# Designing a minibinder against a Flavobacterium Mrr domain protein

The target is a restriction endonuclease type IV Mrr domain-containing protein from Flavobacterium.

Target sequence: MNEQKFEKAGDNERQKMTQLFNKFGVTQFQFTESKSYDRIEGYYTGTTGNEYVFEVKCRKVGSTDFNETIIDKSKVDAVIDESKKSNHKPILFFFFNDEKCMYQKINEDDYFLVLKHNAPLTTMGINKMVEKEMIHFFINPNQIIELN

Starting binder sequence: MTEEELLKKEVKELKKAFLEVYAEREKPEEERDPEKLKELQKKLSEAAQKVYERMGDSQAPVF

Here is the predicted structure of the unmutated complex.
């Protein structure tokens, strides 16, 4: 019988979310299975009893480098769809490279902008052209969490 | 004008300011004006601040 193989650390998003849950005393959470085709990252129950379904994005930029952050519309749609099926509230977490996180509840406010990107996916220097819809969320200082 | 109408107007201005930044960012590198981009980003930040101030701190803790 072979030794049980040590499971490598989960993806960066799950490690960062677990850190955040521990910081704030959230004990009721689960991540979706890593090999599933689910589009959402997981679920949690806040300390006040509110139930959330969430998606996570880690960014290679700091929280003050730009005035907005971006995510595929398909990922946001998946969170909204799951929130309706599970009667959970939909929320996003953006982790920046300066040890800060922005949470973004998805609600009825038209607080963001959807654009079709019929141009290079990156800023410059990449010649791959892709058309897809992206949601731009404006950086809200009131929603910034310092990870320390 | 009502508070709701003011917020909707300020959100429209925020989206317009963003589109100006986006249009400048999408220009070829040799056509971009770094000083204009800096000014447009400041305008965007100011428009965003108006929206956040009108909304206030009404967002409940999420944990």
């Amino acid at each position: 019988m072979n030794e049980q193989k040590f499971e490598k650390a989960g993806d960066n998003e799950r490690q960062k979310m677990t850190q955040l849950f521990n910081k704030f005393g959230v004990t009721q959470f689960q991540f979706t299975e890593s090999k599933s085709y689910d589009r959402i990252e997981g679920y949690y129950t806040g300390t006040t009893g509110n139930e959330y379904v969430f998606e996570v994005k880690c960014r290679k930029v700091g929280s003050t480098d730009f005035n907005e952050t971006i995510i595929d519309k398909s990922k946001v749609d998946a969170v909204i769809d799951e929130s309706k099926k599970s009667n959970h509230k939909p929320i996003l977490f953006f982790f920046f490279n300066d040890e800060k996180c922005m949470y973004q509840k998805i609600n009825e406010d038209d607080y963001f902008l959807v654009l079709k990107h019929n141009a290079p996916l990156t800023t410059m220097g990449i010649n791959k052209m892709v058309e897809k819809e992206m949601i731009h969320f404006f950086i809200n200082p009131n929603q910034i969490i310092e990870l320390n | 004008m009502t508070e709701e109408e003011l917020l909707k107007k300020e959100v429209k201005e925020l989206k317009k300011a963003f589109l100006e930044v986006y249009a400048e960012r999408e220009k070829p590198e040799e056509e971009r004006d770094p000083e204009k981009l800096k000014e447009l980003q400041k305008k965007l930040s100011e428009a965003a601040q108006k929206v956040y101030e009108r909304m206030g701190d009404s967002q409940a803790p999420v944990f």

All structures and outcomes here are predicted by computation, and none has been measured.

## Helix 2 and the target loops

The first mutant changes Ala48 to Gln and Tyr52 to Phe in the binder's second helix. Ala48 has no lasting contact, while Tyr52 lies against target Ile139, Asn140 and Pro141 and hydrogen-bonds to the Ile139 backbone. With these substitutions, predicted recognition improves greatly.

Gln48 hydrogen-bonds to target Asn67 and to the backbones of Asn67 and Ile139. Phe52 keeps the Pro141 contact, and its backbone bonds to target Asn142. The long amide side chain plausibly bridges two loops that alanine cannot reach, although neither change is tested alone. This mutant becomes the parent sequence.

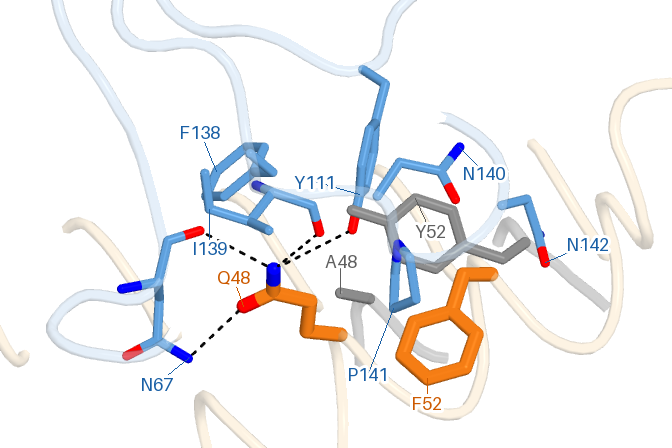
Binder Ala48 to Gln and Tyr52 to Phe near target Asn67 and Ile139 to Asn142, with old side chains gray, new ones orange and target residues blue. Only one of the repeated predictions is pictured each time, with dashes for its possible hydrogen bonds; only those that persist from model to model count as bonds in the text.

## The tail and the helical faces

Next, binder Tyr22 goes to Met and Val62 to Pro. Tyr22, in helix 1, touches target Leu115. Val62, in the C-terminal tail, nestles against target Ile91, Tyr103 and Lys105, its backbone bonded to Tyr44. The mutant is predicted to bind more weakly than the parent sequence. Pro62 preserves these contacts, but Met22 finds no partner and binder Lys15 loses its salt bridge to target Asp110, so the cost may lie in helix 1.

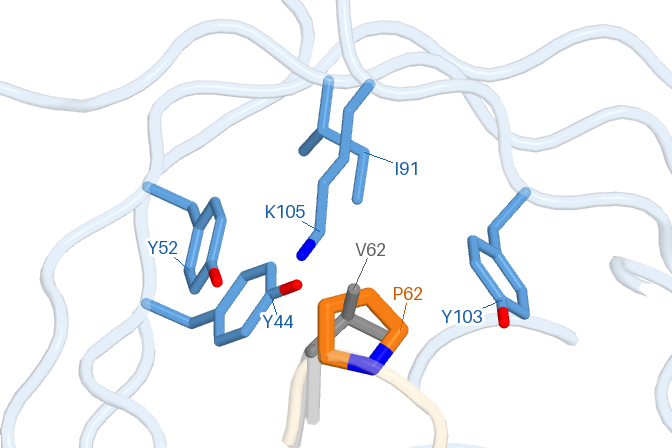
Binder Val62 to Pro beside target Tyr44, Tyr52, Ile91, Tyr103 and Lys105.

Binder Gln41 grazes target Asn67, and binder Ala60 grazes target Tyr103 and Lys105. If Gln41 is changed to Thr and Ala60 to Gln, the binder is expected to hold less strongly. Thr41 still skims Asn67, and Gln60 brushes target Phe24. Such faint contacts do not explain the decline.

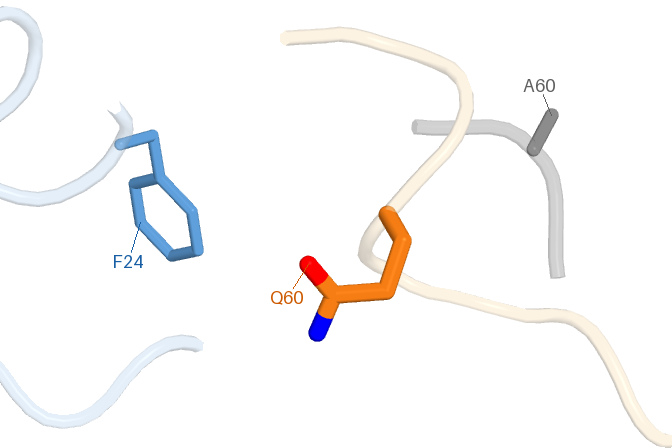
Binder Ala60 to Gln near target Phe24, with the old binder laid onto the new pose.

Binder Ser45 lightly touches target Asn67, and Val62 sits on the target's strands. Should Ser45 go to Gly and Val62 to Gly, modelled recognition deteriorates sharply. Gly45 makes no stable contact, and Gly62 has only a backbone bond to target Thr47. Glycine removes the tail's nonpolar packing here and may also loosen helix 2.

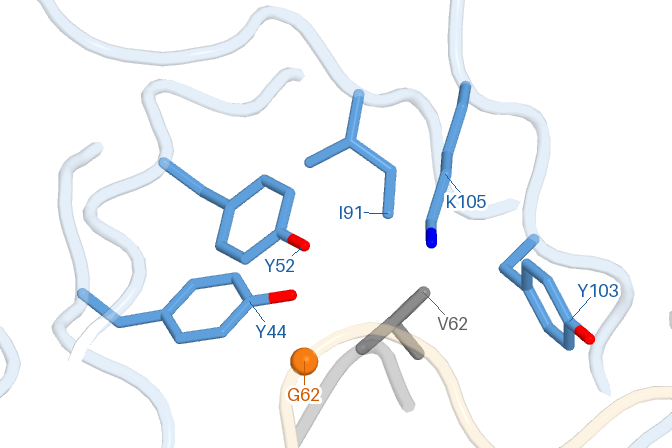
Binder Val62 to Gly beside target Tyr44, Ile91, Tyr103 and Lys105.

Another mutant pairs Val62 to Gly with Phe18 to His, in helix 1, where the binder's ring rests among target Glu68, Leu113, His136 and Phe138. Its predicted binding is far weaker than that of the parent sequence. No reliable arrangement of the complex emerges, perhaps because two separate anchors are disturbed at once.

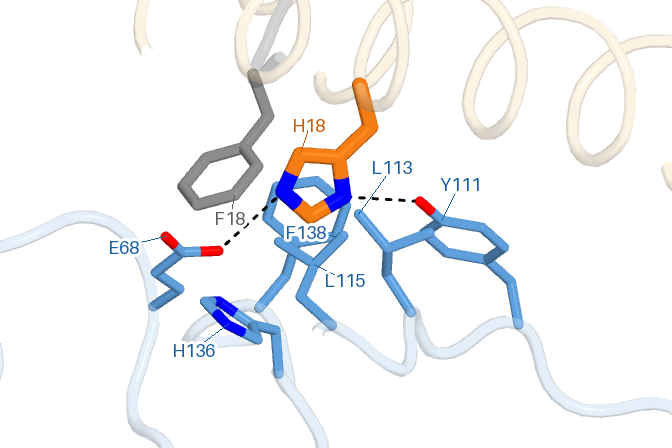
Binder Phe18 to His, shown with target Glu68, Leu113, His136 and Phe138.

Binder Gln59, in the tail, has no settled partner. If Gln59 to Phe accompanies Val62 to Gly, the binder is expected to hold much less strongly. Phe59 reaches target Tyr103 and Lys105, but Gly62 only skims the surface. A ring nearby apparently cannot replace the valine.

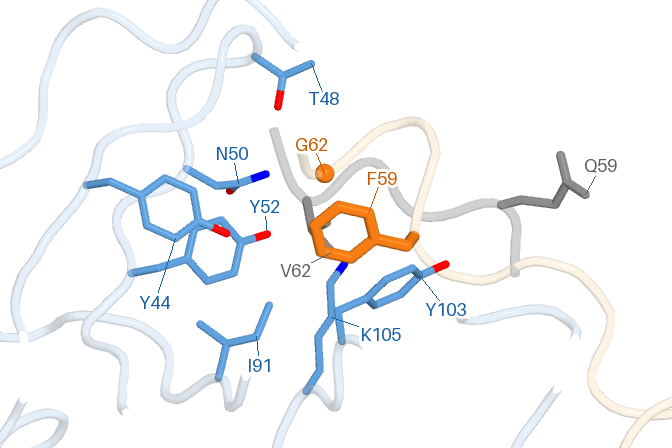
Binder Gln59 to Phe and Val62 to Gly near target Ile91, Tyr103 and Lys105.

Binder Leu44, in helix 2, lies against target Asn67. Should Leu44 to Gln join Val62 to Gly, predicted recognition deteriorates. Gln44 keeps that contact, but Gly62 again makes only glancing ones, and binder Gln48 loses a bond to Asn67. Every mutant with Gly62 falls behind, which suggests that the valine matters, though each has a second substitution.

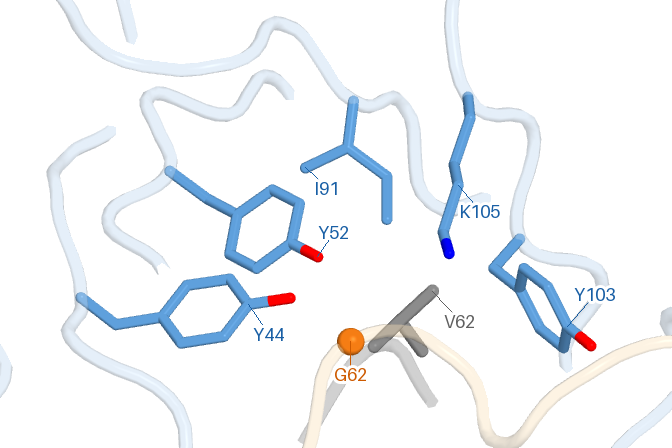
Binder Val62 to Gly with target Tyr44, Tyr52, Ile91, Tyr103 and Lys105.

## Helix 1 and the connecting loop

Binder Lys15 goes to Phe and Val51 to Tyr. Lys15 forms a salt bridge and a hydrogen bond with target Asp110 and touches Leu113; Val51 touches target Tyr111. This mutant is computed to bind more weakly than the parent sequence. Phe15 spreads over target Tyr111, Phe112, Leu113 and Phe138, while Tyr51 loses contact. The added nonpolar surface seems not to repay the lost charge pair and the loosened helix 2 contacts.

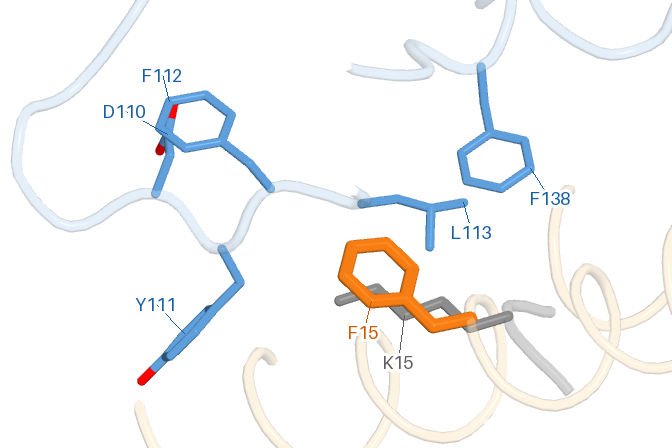
Binder Lys15 to Phe beside target Asp110 to Leu113 and Phe138.

Binder Glu29, between the helices, has no steady contact, whereas Phe18 sits against target Leu113 and Phe138. If Phe18 becomes His and Glu29 becomes Lys, the binder is predicted to hold far less strongly. Lys29 stays unengaged, and His18 hydrogen-bonds to target Glu68. However, binder Lys15, Leu44 and Gln48 each lose an interaction, suggesting that the smaller, polar ring shifts the whole fit.

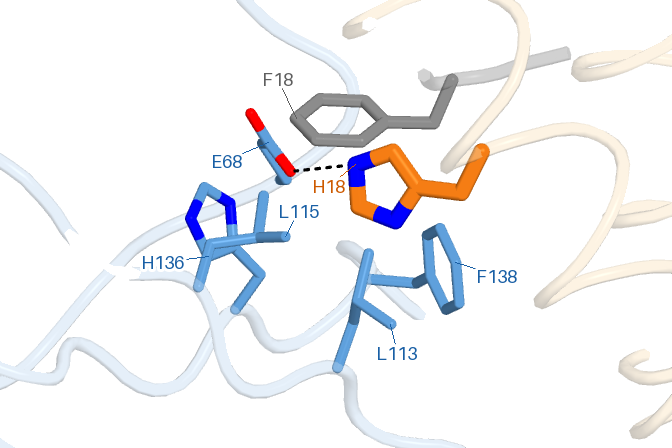
Binder Phe18 to His among target Glu68, Leu113, His136 and Phe138.

Should Phe18 to His instead accompany Ala60 to Gln, at the edge of target Tyr103 and Lys105, modelled recognition deteriorates steeply. Gln60 remains marginal, His18 bonds to target Glu68, and the same interactions disappear. The recurrence with a different partner points to histidine as the likely cause.

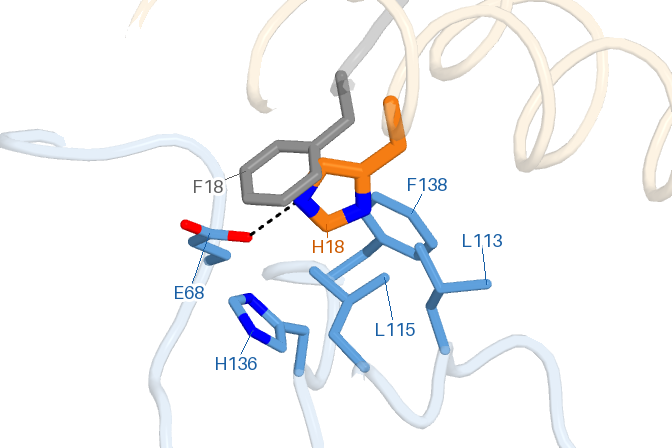
Binder Phe18 to His near target Glu68, Leu113, Leu115, His136 and Phe138.

## The edges of the interface

Binder Asp57 goes to Tyr and Pro61 to Tyr. Asp57, at the end of helix 2, grazes target Asn142, and the Pro61 backbone bonds to target Tyr52. The mutant is predicted to bind much more weakly than the parent sequence. Tyr57 leans on Asn142, but Tyr61 loses the backbone bond. Proline's rigidity may help to position the tail.

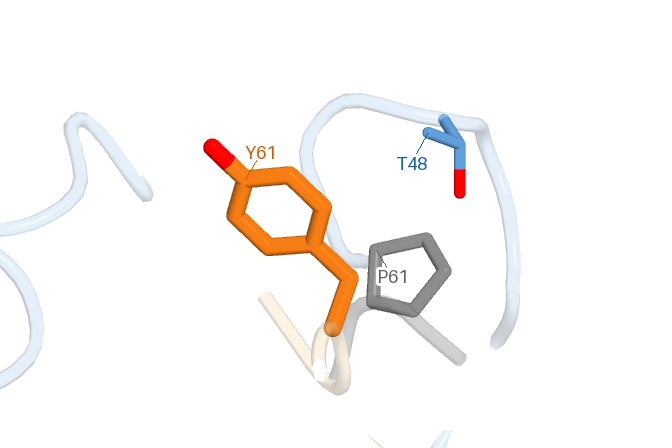
Binder Pro61 to Tyr near target Thr48.

Binder Val11, in helix 1, only brushes target Asp110, and the backbone of Gly56, in helix 2, bonds to target Asn142. If Val11 becomes Ile and Gly56 becomes Glu, the binder is expected to hold far more strongly.

Ile11 now rests against Asp110, and Glu56 against Asn142. Isoleucine's extra carbon may close a gap, and glutamate generally favors a helix more than glycine does, but their contributions cannot be separated. This mutant becomes the parent sequence, retaining Gln48 and Phe52.

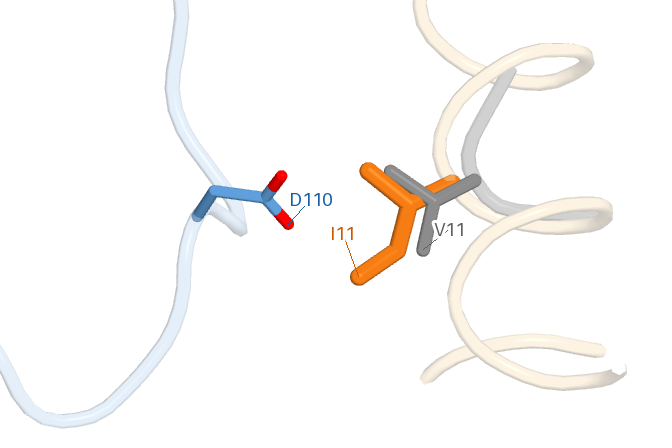
Binder Val11 to Ile beside target Asp110.

Binder Ala60 and Val62 still face target Tyr103 and Lys105. Should Ala60 go to Gln and Val62 to Pro, predicted recognition deteriorates. Gln60 scarcely reaches Tyr103, and Pro62 keeps most of valine's contacts but trades target Lys105 for Tyr52. Binder Ile11 also parts from target Asp110, so the altered tail may shift the helices.

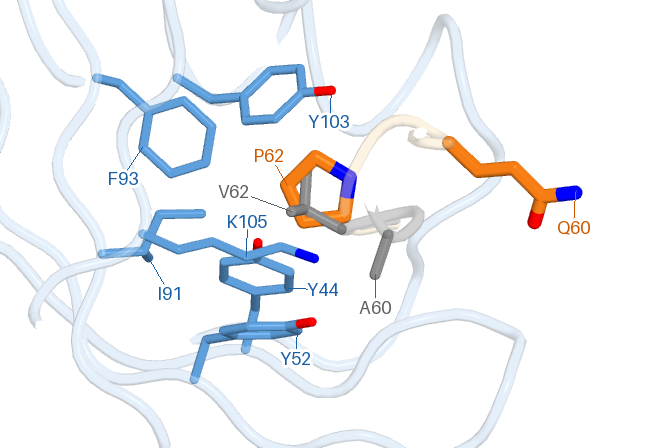
Binder Ala60 to Gln and Val62 to Pro near target Tyr44, Tyr52, Ile91, Tyr103 and Lys105.

## The helices around target Tyr111 and Phe138

Binder Leu14, which touches both of these rings, goes to Met, and the lightly engaged Ala60 goes to Leu. This mutant is computed to bind far more weakly than the parent sequence. Met14 keeps only target Phe138, and Leu60 meets target Phe24. Binder Gln48 and Val51 also lose target Tyr111, suggesting a disturbed fit around that ring.

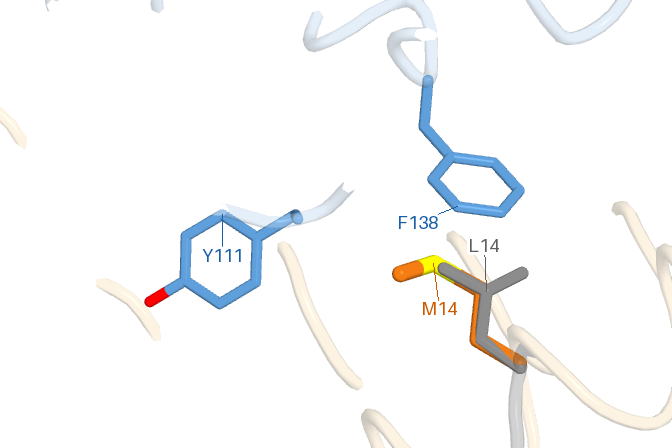
Binder Leu14 to Met beside target Tyr111 and Phe138.

In the parent sequence, binder Ser45 hydrogen-bonds to target Asn67, and Gln48 to target Asn67, Tyr111 and Ile139. If Ser45 becomes Thr and Gln48 becomes Phe, the binder is predicted to hold much less strongly. Thr45 grazes target Phe138, and Phe48 lies against Phe138 and Asn140. The hydrogen bonds vanish, which probably explains the loss, since a phenyl ring cannot replace an amide's donor and acceptor.

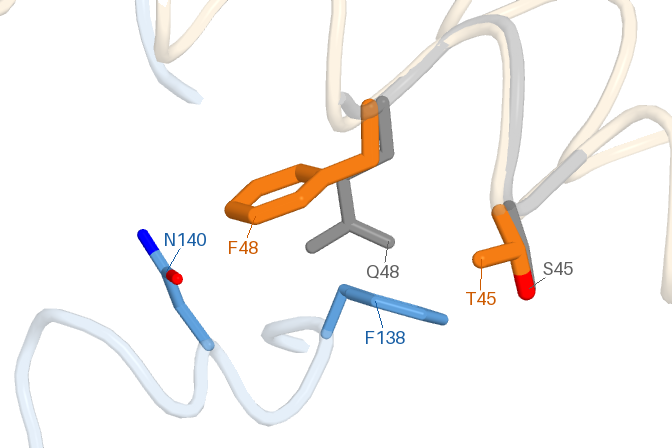
Binder Ser45 to Thr and Gln48 to Phe near target Phe138 and Asn140, with the old binder laid onto the new pose.

Binder Leu44 touches target Asn67, and Glu56 touches target Asn142. Should Leu44 go to Met and Glu56 to Val, modelled recognition deteriorates markedly. Met44 adds a contact with target Phe138, but Val56 disengages. Valine's short, branched side chain may suit this helical position poorly, though methionine could share the blame.

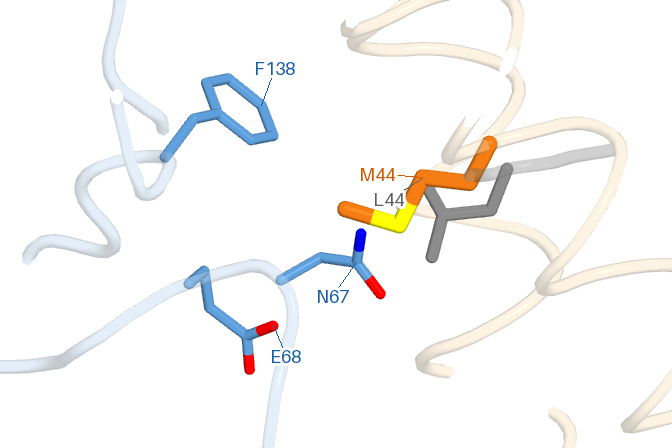
Binder Leu44 to Met near target Asn67, Glu68 and Phe138.

Binder Leu14 goes to Asp and Lys15 to Glu, replacing a contact with the two target rings and the partner of target Asp110. The mutant is predicted to bind far more weakly than the parent sequence. Asp14 retains only target Phe138, and Glu15 bonds to target Tyr111, but the salt bridge is gone. Two negative charges near Asp110 probably repel it, and aspartate is costly to bury.

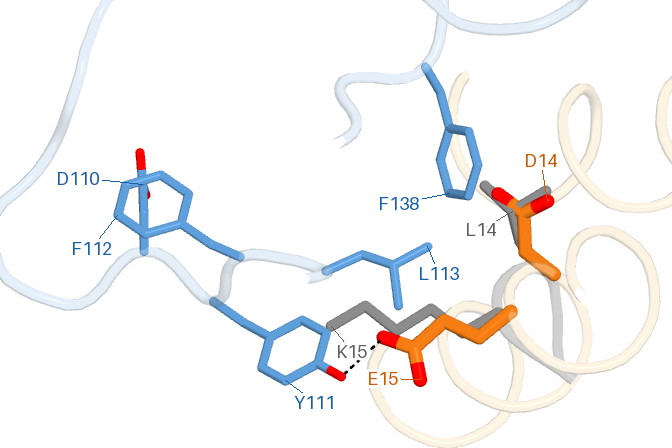
Binder Leu14 to Asp and Lys15 to Glu beside target Asp110 to Leu113 and Phe138.

Binder Ile11 rests on target Asp110, and Leu19 on target Leu113. If Ile11 reverts to Val and Leu19 becomes Ile, the binder is expected to hold much less strongly. Both new residues merely brush those partners, suggesting that reach and branching matter even among similar side chains.

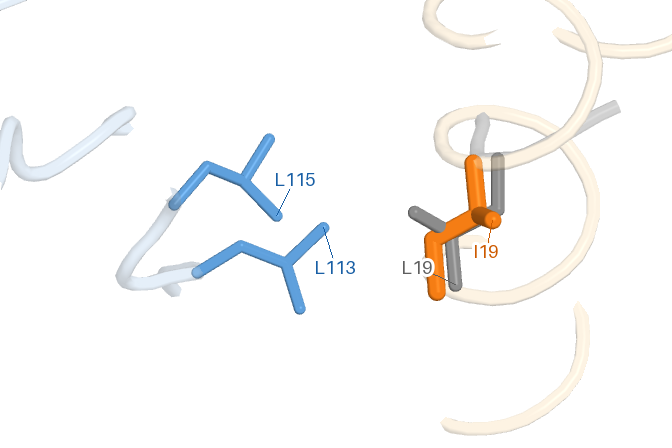
Binder Leu19 to Ile near target Leu113 and Leu115.

Binder Phe18 adjoins target Leu113, His136 and Phe138, and Ser45 bonds to target Asn67. Should Phe18 go to Ile and Ser45 to Thr, predicted recognition deteriorates severely. The complex cannot be modelled reliably, so no new contacts can be assigned. Together with the histidine mutants, this suggests that position 18 needs a ring that is both large and nonpolar.

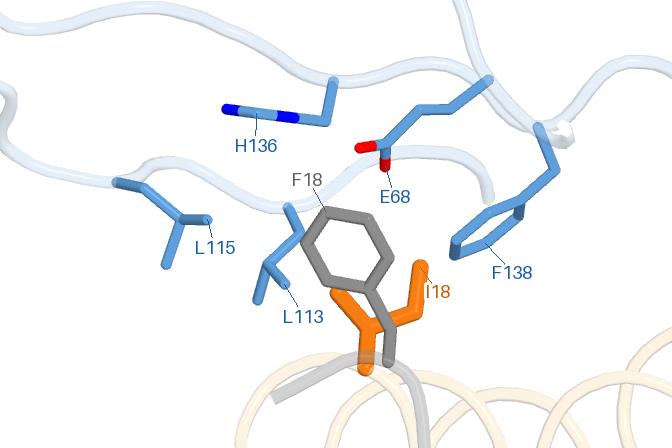
Binder Phe18 to Ile, shown with target Glu68, Leu113, His136 and Phe138.

## What the target wants from a binder

The best design carries Val11 to Ile, Ala48 to Gln, Tyr52 to Phe and Gly56 to Glu. It is predicted to bind far better than the starting binder, with a confidently modelled interface.

Final binder sequence: MTEEELLKKEIKELKKAFLEVYAEREKPEEERDPEKLKELQKKLSEAQQKVFERMEDSQAPVF

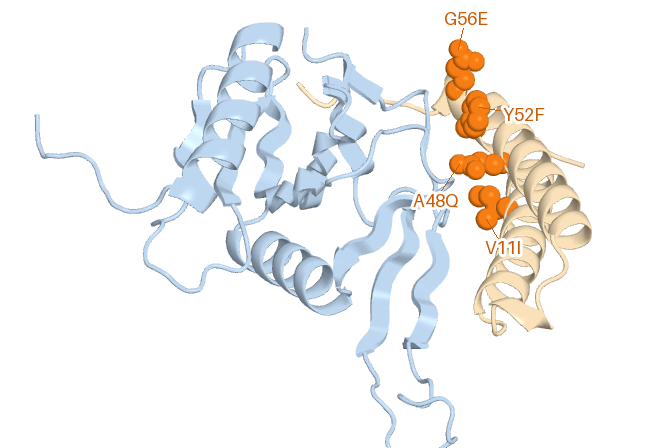
The final complex, with the target pale blue, the binder pale orange and side chains that differ from the start as orange spheres.

In binder helix 1, the predictions favor nonpolar Ile11, Leu14, Phe18 and Leu19 along target Asp110 to Leu113 and Phe138, with Tyr22 on target Leu115 and a positive Lys15 opposite Asp110. In helix 2, they favor hydrogen bonding from Ser45 and Gln48 around target Asn67, with Phe52 and Glu56 against target Pro141 and Asn142. In the tail, they favor small Ala60, rigid Pro61 and nonpolar Val62. Binder Phe63, never varied, sits in a hydrophobic site that includes target Leu20, Phe21, Phe24 and Phe93.

The predictions disfavor glycine at binder position 62, histidine or isoleucine at 18, acidic residues at 14 and 15, and aromatic replacements that sacrifice the polar bonds at 15 or 48. Because every mutant carries two substitutions, these preferences are firmest where they recur, as at positions 18 and 62.